# Mutating an antibody against a Kordiimonas helix-turn-helix protein

The binder covers a patch of helices and loops on a helix-turn-helix domain-containing protein from Kordiimonas sp. The patch includes an acidic stretch, a basic loop and some small or nonpolar residues.

Target: MDNLKRTIGQRVKLLRSARHLSQEQLAEEIGRGISSISKLERGIMMPGIDTLVLLAGALNCSLDDFVRPLEDTAMKAKGRGERAHLDQEAWAVLANLDNVELKAVISTARAISDLHKSRS

Starting antibody Fv: VH: QVQLVESGGGVVQPGRSLRLSCAASGFNFSYYVLHWVRQAPGKGLEWVALIKQDASEKYYADSVKGRFTISRDNSKNTVYLQVNTLRAEDTALYYCARQLLRDETSLTIILKYWGQGTLVTVSS VL: QSVLTQPPSVSAAPGQMVTISCSGSSSNYERSLFSWYQHLPGTAPKLLIYDNNKRPSGIPDRFSGSKSGTSVTLGITGLQTGDEADYYCGTADSSGNAAVFGGGTKLTVL

In silico complex, binder last:
Amino acid sequence: MDNLKRTIGQRVKLLRSARHLSQEQLAEEIGRGISSISKLERGIMMPGIDTLVLLAGALNCSLDDFVRPLEDTAMKAKGRGERAHLDQEAWAVLANLDNVELKAVISTARAISDLHKSRS
Amino acid sequence: QVQLVESGGGVVQPGRSLRLSCAASGFNFSYYVLHWVRQAPGKGLEWVALIKQDASEKYYADSVKGRFTISRDNSKNTVYLQVNTLRAEDTALYYCARQLLRDETSLTIILKYWGQGTLVTVSS
Amino acid sequence: QSVLTQPPSVSAAPGQMVTISCSGSSSNYERSLFSWYQHLPGTAPKLLIYDNNKRPSGIPDRFSGSKSGTSVTLGITGLQTGDEADYYCGTADSSGNAAVFGGGTKLTVL
């Protein structure tokens, strides 16, 4: 749980910095407080699903970019088969959801799936 | 680094049609509501239309309803305005604008990013 | 339908302060979040204030916004000749599915 908060926070900071945005500019874009952006980047606060969706839009990325660990090239190469399995499982889980349910569940299900025990 | 570039304006006779385009870059296009706003000579800003992220919801000002159609192609990062049955009062500079992100339950419209506009002149 | 009313013009000398009002005709605007836009000739409109009183990054603190009931006010202190422009208030209509602009206020800096 603490590792997920740290992973999300590090990813948000990385993506925001890459786009040359201040925390104030990001808060402005998504209608959040600057304090909330600071806390989530420091890994102190877990963002809600609604905030992750807004962040994906503002930072020009996908939701899974926030939960994927910061990894070197070797870790990334090693994880290609696992990624394909996760993509397929995500499709299988999400197939029966309507659009509202799909938005609500995607971030939570993916985050839980990444934290709890590898699947193959 | 957000950019919106309008095109497709020109001089046309009443009753004719034009298709305006707005090419977008520097942001996650499919996550954003896009708008057209126009300004007639000597007049103020007038909202024209918006299109929601999935293009299934489109809304128009009463002044253009039935004559104008907004559309988008998320694969090309482009929003369009088909302007049909043009009248003299449609002469204006047409801006494309991008709304800031808010929760779908919020009843706010904040237009921070604008293009340079494309001029439509309806002249007999 | 609902109208946002602004004075057609205001003026003040450089270094002075001015306020520009924007009044909603409907009680629906009591809960609305308003924006203010500066429109200089030959440029795109520029967002000055959002959510009634918040400044976007890069807008100097001499621009301020406030709301009371269905009315909002833009305040500009330390007027500069470069502030001479048209100013628009804007918000969403009661459905949330249309933008509404005020008629605009021409600011002249004498």

All structures and binding effects here are model predictions, and experiments might disagree. Numbering is sequential along each chain. Binder residues are marked heavy or light, and the rest belong to the target. Each trial is compared with the parent sequence, the best design so far.

## Heavy N28D and Y32N, light Y50L and S57I

Q: Heavy Asn28 hydrogen-bonds to the Ala56 and Cys61 backbones, and heavy Tyr32 to Glu29. Light Tyr50 rests on Glu28, light Ser57 on Gln25. How do these mutations affect the thermodynamic favourability of binding?

A: It is predicted to go down. The pose changes: heavy Asp28 pairs with Arg32, heavy Asn32 moves to Gly31, and light Leu50 loses steady contact. The new salt bridge apparently cannot repay the lost contacts.

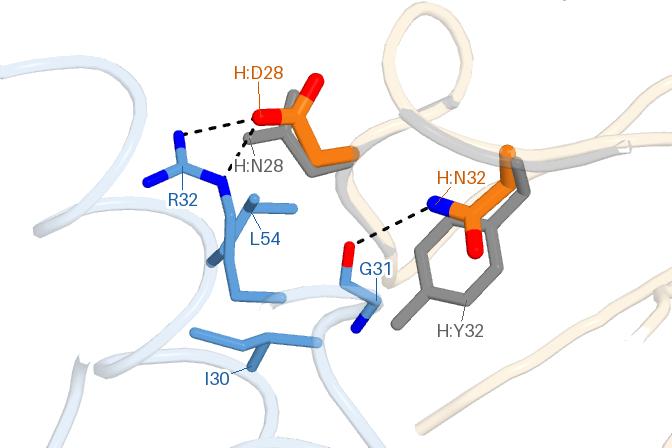
Heavy N28D and Y32N near Ile30, Gly31 and Arg32, with the old binder laid onto the new pose (old side chains gray, new orange, target blue). Only one of the repeated predictions is pictured each time, with dashes for its possible hydrogen bonds; the description keeps to bonds found in a majority of the models.

## Heavy E104P, light S57Y

Q: Heavy Glu104 has no steady contact, and light Ser57 touches Gln25. What affinity change is expected?

A: A predicted increase, and both mutations are kept. Light Tyr57 packs against Gln25, and its backbone hydrogen-bonds to Glu28. Heavy Pro104 makes no lasting contact, but may stiffen its loop and removes a negative charge near an acidic surface. Either could help.

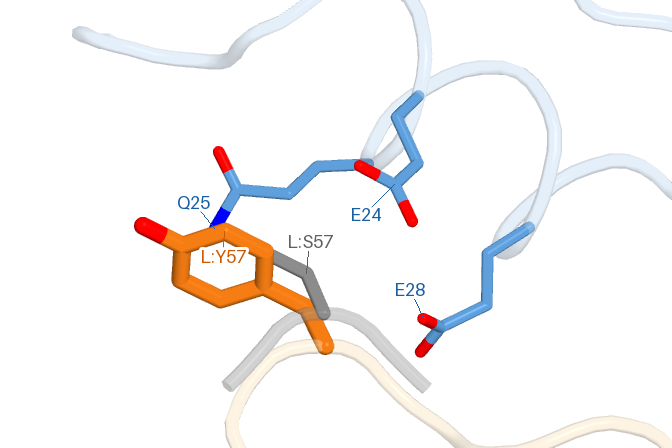
Light S57Y beside Glu24, Gln25 and Glu28.

## Heavy T108V, light P56A

Q: Heavy Thr108 has no steady contact, and light Pro56 grazes Glu28. Would these mutations make the binder better?

A: Probably yes, by prediction, and both carry forward. Neither position gains a contact. Light Tyr57 now reaches Glu24, while heavy Asn28 loses its bonds to Ala56 and Cys61. The contacts do not clearly explain the gain.

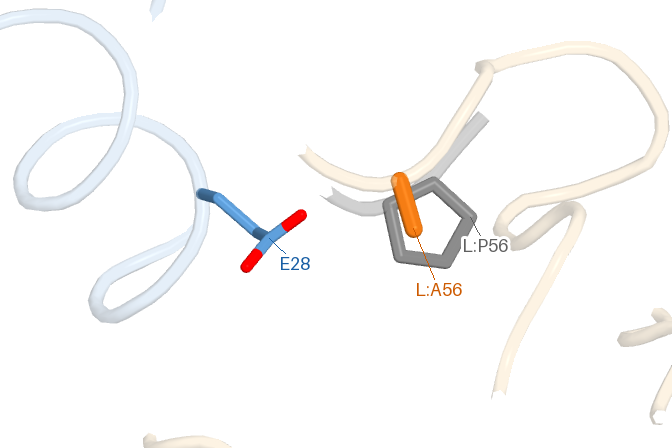
Light P56A beside Glu28.

## Heavy N28Y, Y31H and Y32R, light Y57T

Q: Heavy Asn28 bonds to Asn60, heavy Tyr31 covers Gly57, heavy Tyr32 bonds to Glu29, and light Tyr57 lies over Glu24 and Gln25. What happens to the favourability of binding?

A: The computed favourability falls. Heavy Tyr28 bonds to Arg19, heavy His31 to Asn60, and heavy Arg32 pairs with Glu29. Packing on Gly57 and Gln25 disappears, which may outweigh these polar gains.

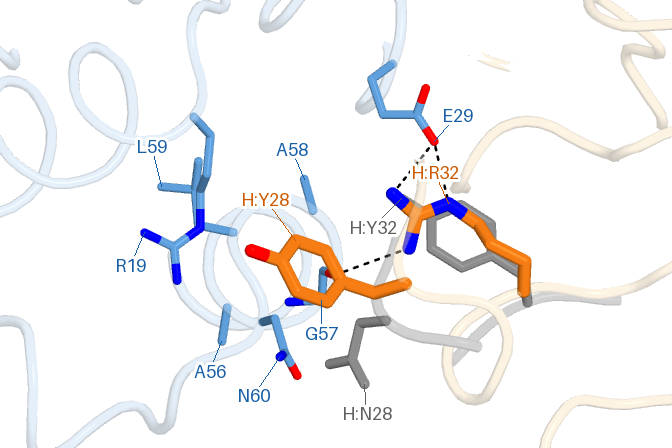
Heavy N28Y and Y32R near Arg19, Glu29 and Asn60.

## Heavy N28M, Y31L, L100W and Y113W

Q: Heavy Asn28 meets Asn60, and heavy Tyr31 meets Gly57. Heavy Leu100 packs against Glu28 and Glu29, and heavy Tyr113 brushes Glu29. What is the expected affinity change?

A: A large predicted decrease, with no reliable placement of the binder. Two tryptophans might crowd the glutamates, but no single cause can be identified.

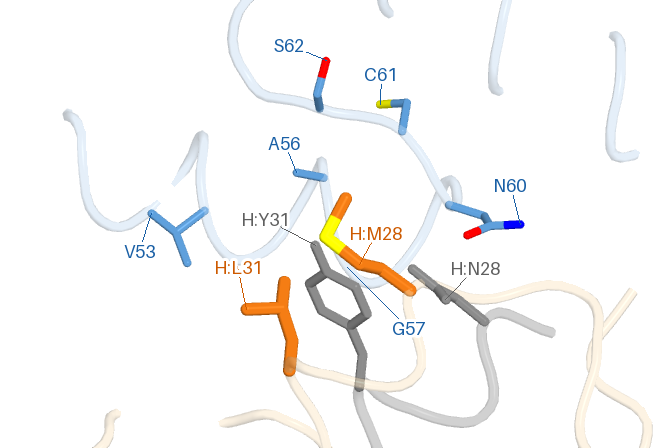
Heavy N28M and Y31L near Ala56, Gly57 and Asn60.

## Light Y29F and Y50R

Q: Light Tyr29 has no steady contact, and light Tyr50 leans on Glu28. Would this pair improve the binder?

A: Probably not; predicted binding looks unchanged, so the parent sequence stands. Light Arg50 adds a salt bridge to Glu28, perhaps only offsetting the cost of shedding water from both charges.

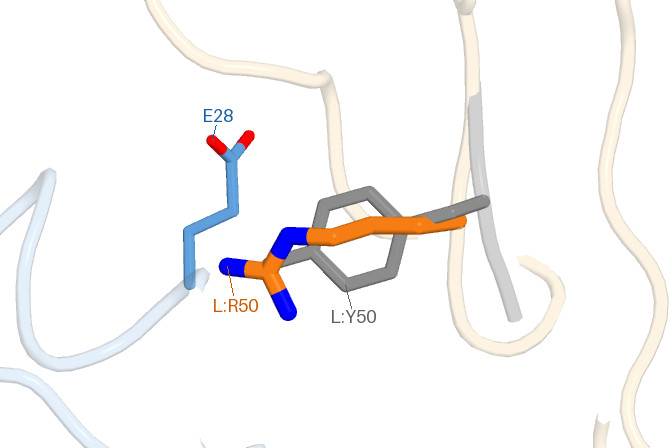
Light Y50R beside Glu28.

## Heavy Y32R, light Y57S

Q: Heavy Tyr32 bonds to Glu29, and light Tyr57 covers Glu24 and Gln25. How is the favourability of binding affected?

A: It goes down in the model. Heavy Arg32 forms a salt bridge with Glu29, but light Ser57 loses Gln25, and heavy Gly26 loses its backbone bond to Arg19. Added charge again seems unable to replace aromatic packing.

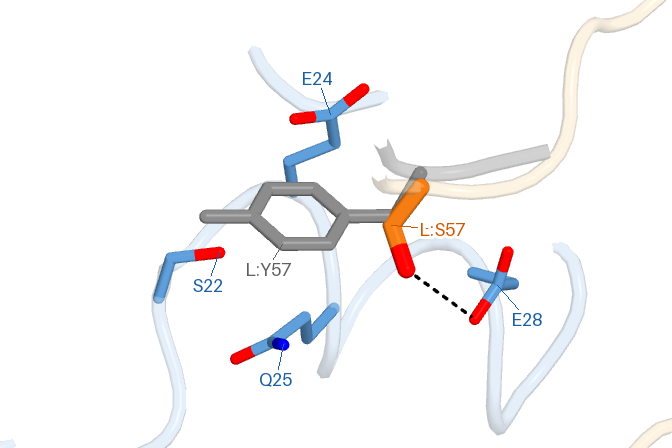
Light Y57S near Glu24, Gln25 and Glu28.

## Heavy K112R, light Y57K

Q: Heavy Lys112 pairs with Glu28, and light Tyr57 spans Glu24 and Gln25. What affinity change should we expect?

A: A large computed decrease. Both replacements keep their partners, yet the links from heavy Gly26 to Arg19 and heavy Asp103 to Arg32 vanish. The binder may sit differently, even with chemically plausible substitutions.

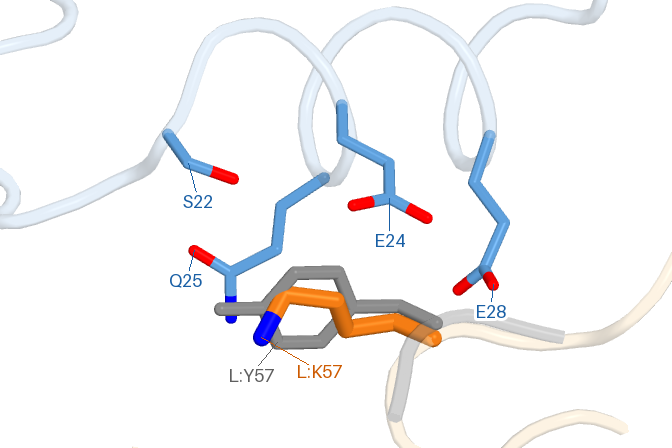
Light Y57K near Glu24, Gln25 and Glu28.

## Heavy Y32H, light Y50R

Q: Heavy Tyr32 bonds to Glu29, and light Tyr50 packs against Glu28. Would these mutations make a better binder?

A: Probably not; the prediction is about the same, and neither is kept. Heavy His32 only skims Glu29 and Gly57, while light Arg50 pairs with Glu28 and neighbours gain packing. Gains and losses may cancel.

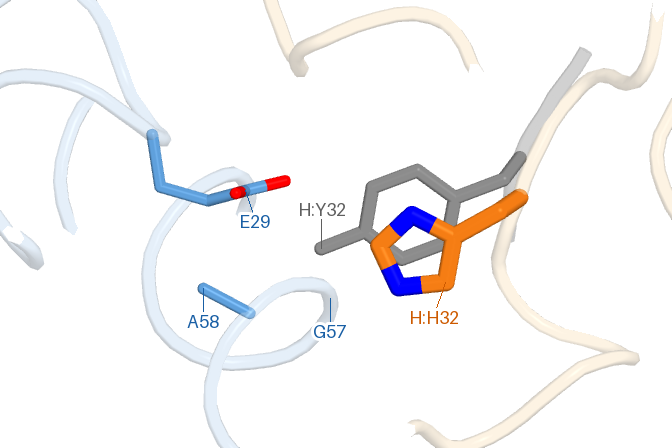
Heavy Y32H near Glu29, Gly57 and Ala58.

## Heavy L100D, L101Y and D103M, light Y57Q

Q: Heavy Leu100 lies on Glu28 and Glu29, heavy Leu101 on Gly57 and Ala58. Heavy Asp103 pairs with Arg32, and light Tyr57 covers Glu24 and Gln25. How does the favourability of binding respond?

A: It is predicted to fall sharply, leaving no trustworthy pose. Plausible causes include placing an aspartate against two glutamates, crowding Gly57 and removing the partner of Arg32.

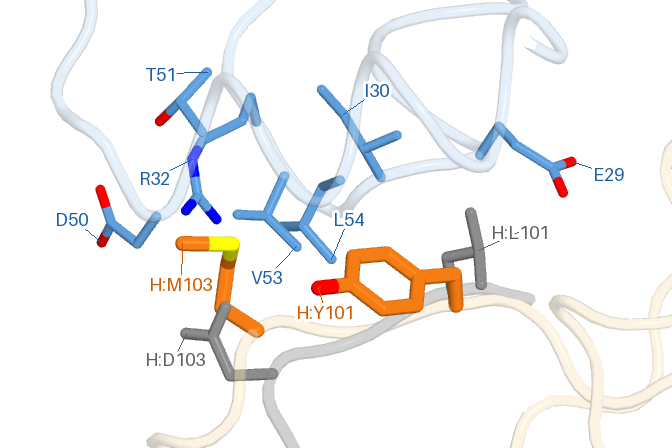
Heavy L101Y and D103M near Glu29, Arg32 and Leu54, with the variant laid onto the earlier pose.

## Heavy R98K, light Y50H

Q: Heavy Arg98 forms a salt bridge with Glu29, and light Tyr50 touches Glu28. What is the expected change in affinity?

A: A predicted decrease. Both contacts survive, so they offer no explanation. Lysine may simply match the carboxylate less well than arginine's forked tip.

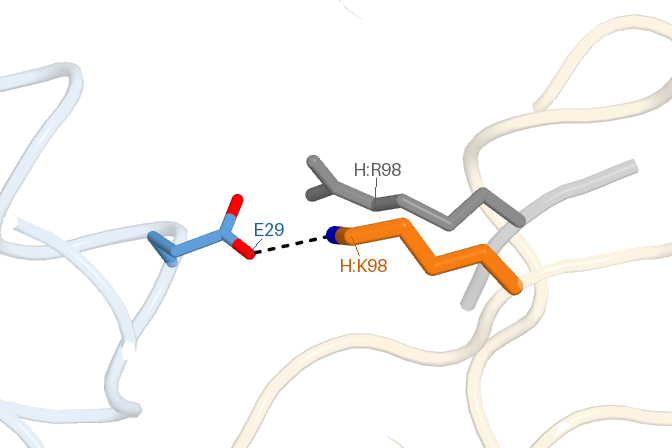
Heavy R98K beside Glu29.

## Heavy G26W and L101M

Q: The heavy Gly26 backbone bonds to Arg19, and heavy Leu101 packs against Gly57 and Ala58. Would these mutations help?

A: Probably not; modelled binding looks worse. Heavy Trp26 loses Arg19, while heavy Met101 trades Ala58 for Leu54. Either the lost bond or the altered fit could be responsible.

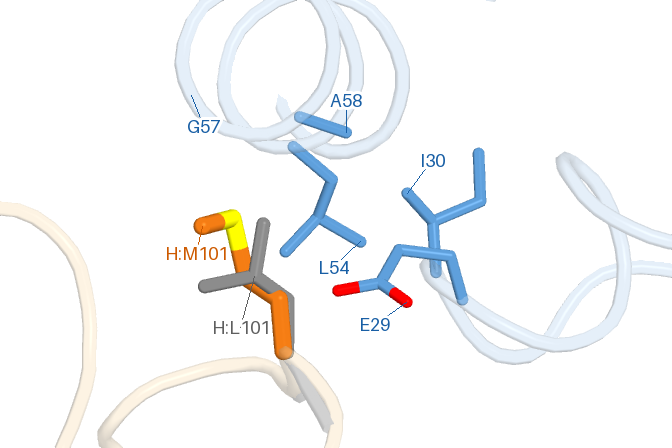
Heavy L101M near Leu54, Gly57 and Ala58.

## Heavy Y31H and L101V

Q: Heavy Tyr31 and heavy Leu101 both cover Gly57, the latter also Ala58. How is the favourability of binding affected?

A: The prediction drops steeply. Heavy His31 turns to Asn60, heavy Val101 packs only against Leu54, and the Arg19 and Arg32 links break. Glycine leaves its helix backbone exposed, and these smaller side chains seem unable to cover it.

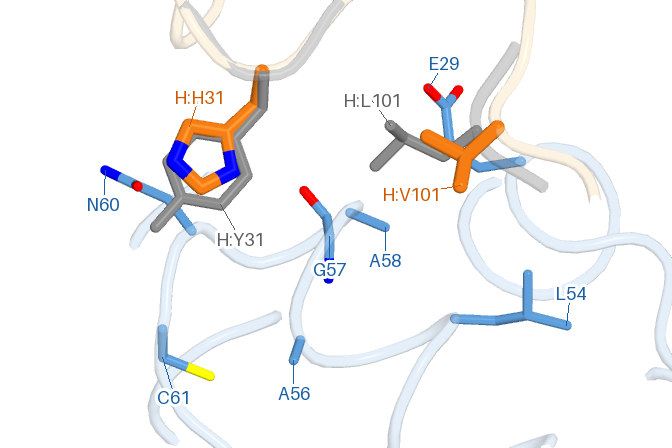
Heavy L101V and Y31H near Leu54, Gly57 and Asn60, with the old binder laid onto the new pose.

## Heavy F29I and Y32H, light Y50R and R55V

Q: Heavy Phe29 and light Arg55 have no steady contacts. Heavy Tyr32 bonds to Glu29, and light Tyr50 rests on Glu28. What affinity change is expected?

A: A computed increase, and all four join the parent sequence. Light Arg50 pairs with Glu28, heavy Tyr31 gains Asn60, and heavy Arg102 gains Ile30. Heavy Y32H with light Y50R was neutral before, so the other two mutations presumably contribute, perhaps by reshaping their loops.

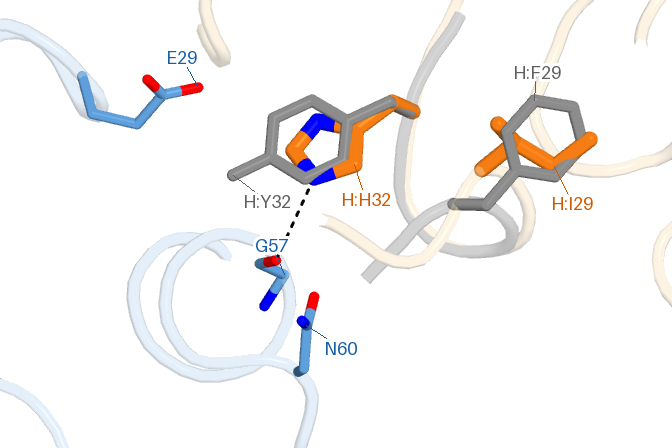
Heavy Y32H and F29I near Glu29, Gly57 and Asn60, with the old binder laid onto the new pose.

## Heavy R102D, light Y57I

Q: Heavy Arg102 bonds to the Glu28 and Glu29 backbones, and light Tyr57 covers Glu24 and Gln25. Would this pair make the binder better?

A: Probably not; it is predicted to be far worse. Light Ile57 keeps its partners, but heavy Asp102 loses both bonds, and light Arg50 loses its salt bridge. Aspartate cannot donate hydrogen bonds to backbone carbonyls, which likely contributes.

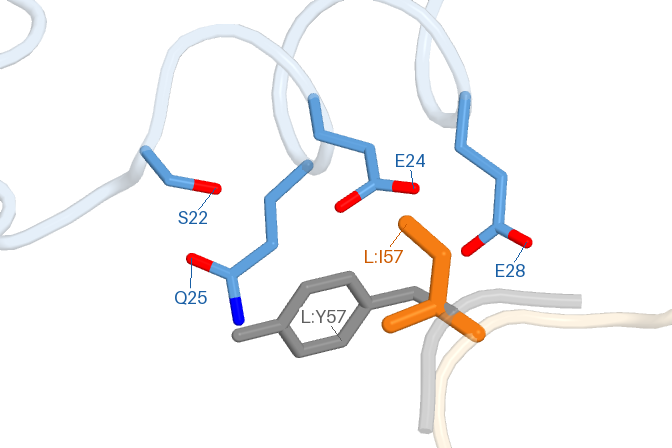
Light Y57I near Glu24, Gln25 and Glu28.

## What this target wants

The best design carries heavy F29I, Y32H, E104P and T108V with light Y50R, R55V, P56A and S57Y. It is predicted to bind far better than the start, with a confidently modelled interface.

Final sequence: VH: QVQLVESGGGVVQPGRSLRLSCAASGFNISYHVLHWVRQAPGKGLEWVALIKQDASEKYYADSVKGRFTISRDNSKNTVYLQVNTLRAEDTALYYCARQLLRDPTSLVIILKYWGQGTLVTVSS VL: QSVLTQPPSVSAAPGQMVTISCSGSSSNYERSLFSWYQHLPGTAPKLLIRDNNKVAYGIPDRFSGSKSGTSVTLGITGLQTGDEADYYCGTADSSGNAAVFGGGTKLTVL

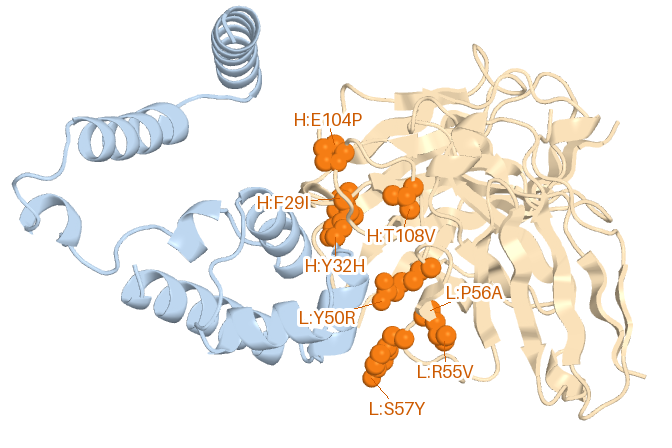
The final complex, with the target pale blue, the binder pale orange and the changed side chains as orange spheres.

The predictions favor positive, hydrogen-donating side chains around Glu28 and Glu29: heavy Arg98, Arg102 and Lys112, with either arginine or tyrosine at light 50. Heavy Leu100 packs against those glutamates, and heavy Asp103 answers Arg32. They also favor heavy Tyr31 and Leu101 over Gly57, and light Tyr57 across Glu24 and Gln25.

They disfavor acids at heavy 100 or 102, smaller side chains over Gly57, and trading tyrosines for extra charge. Because the mutations came in groups, these preferences remain inferences.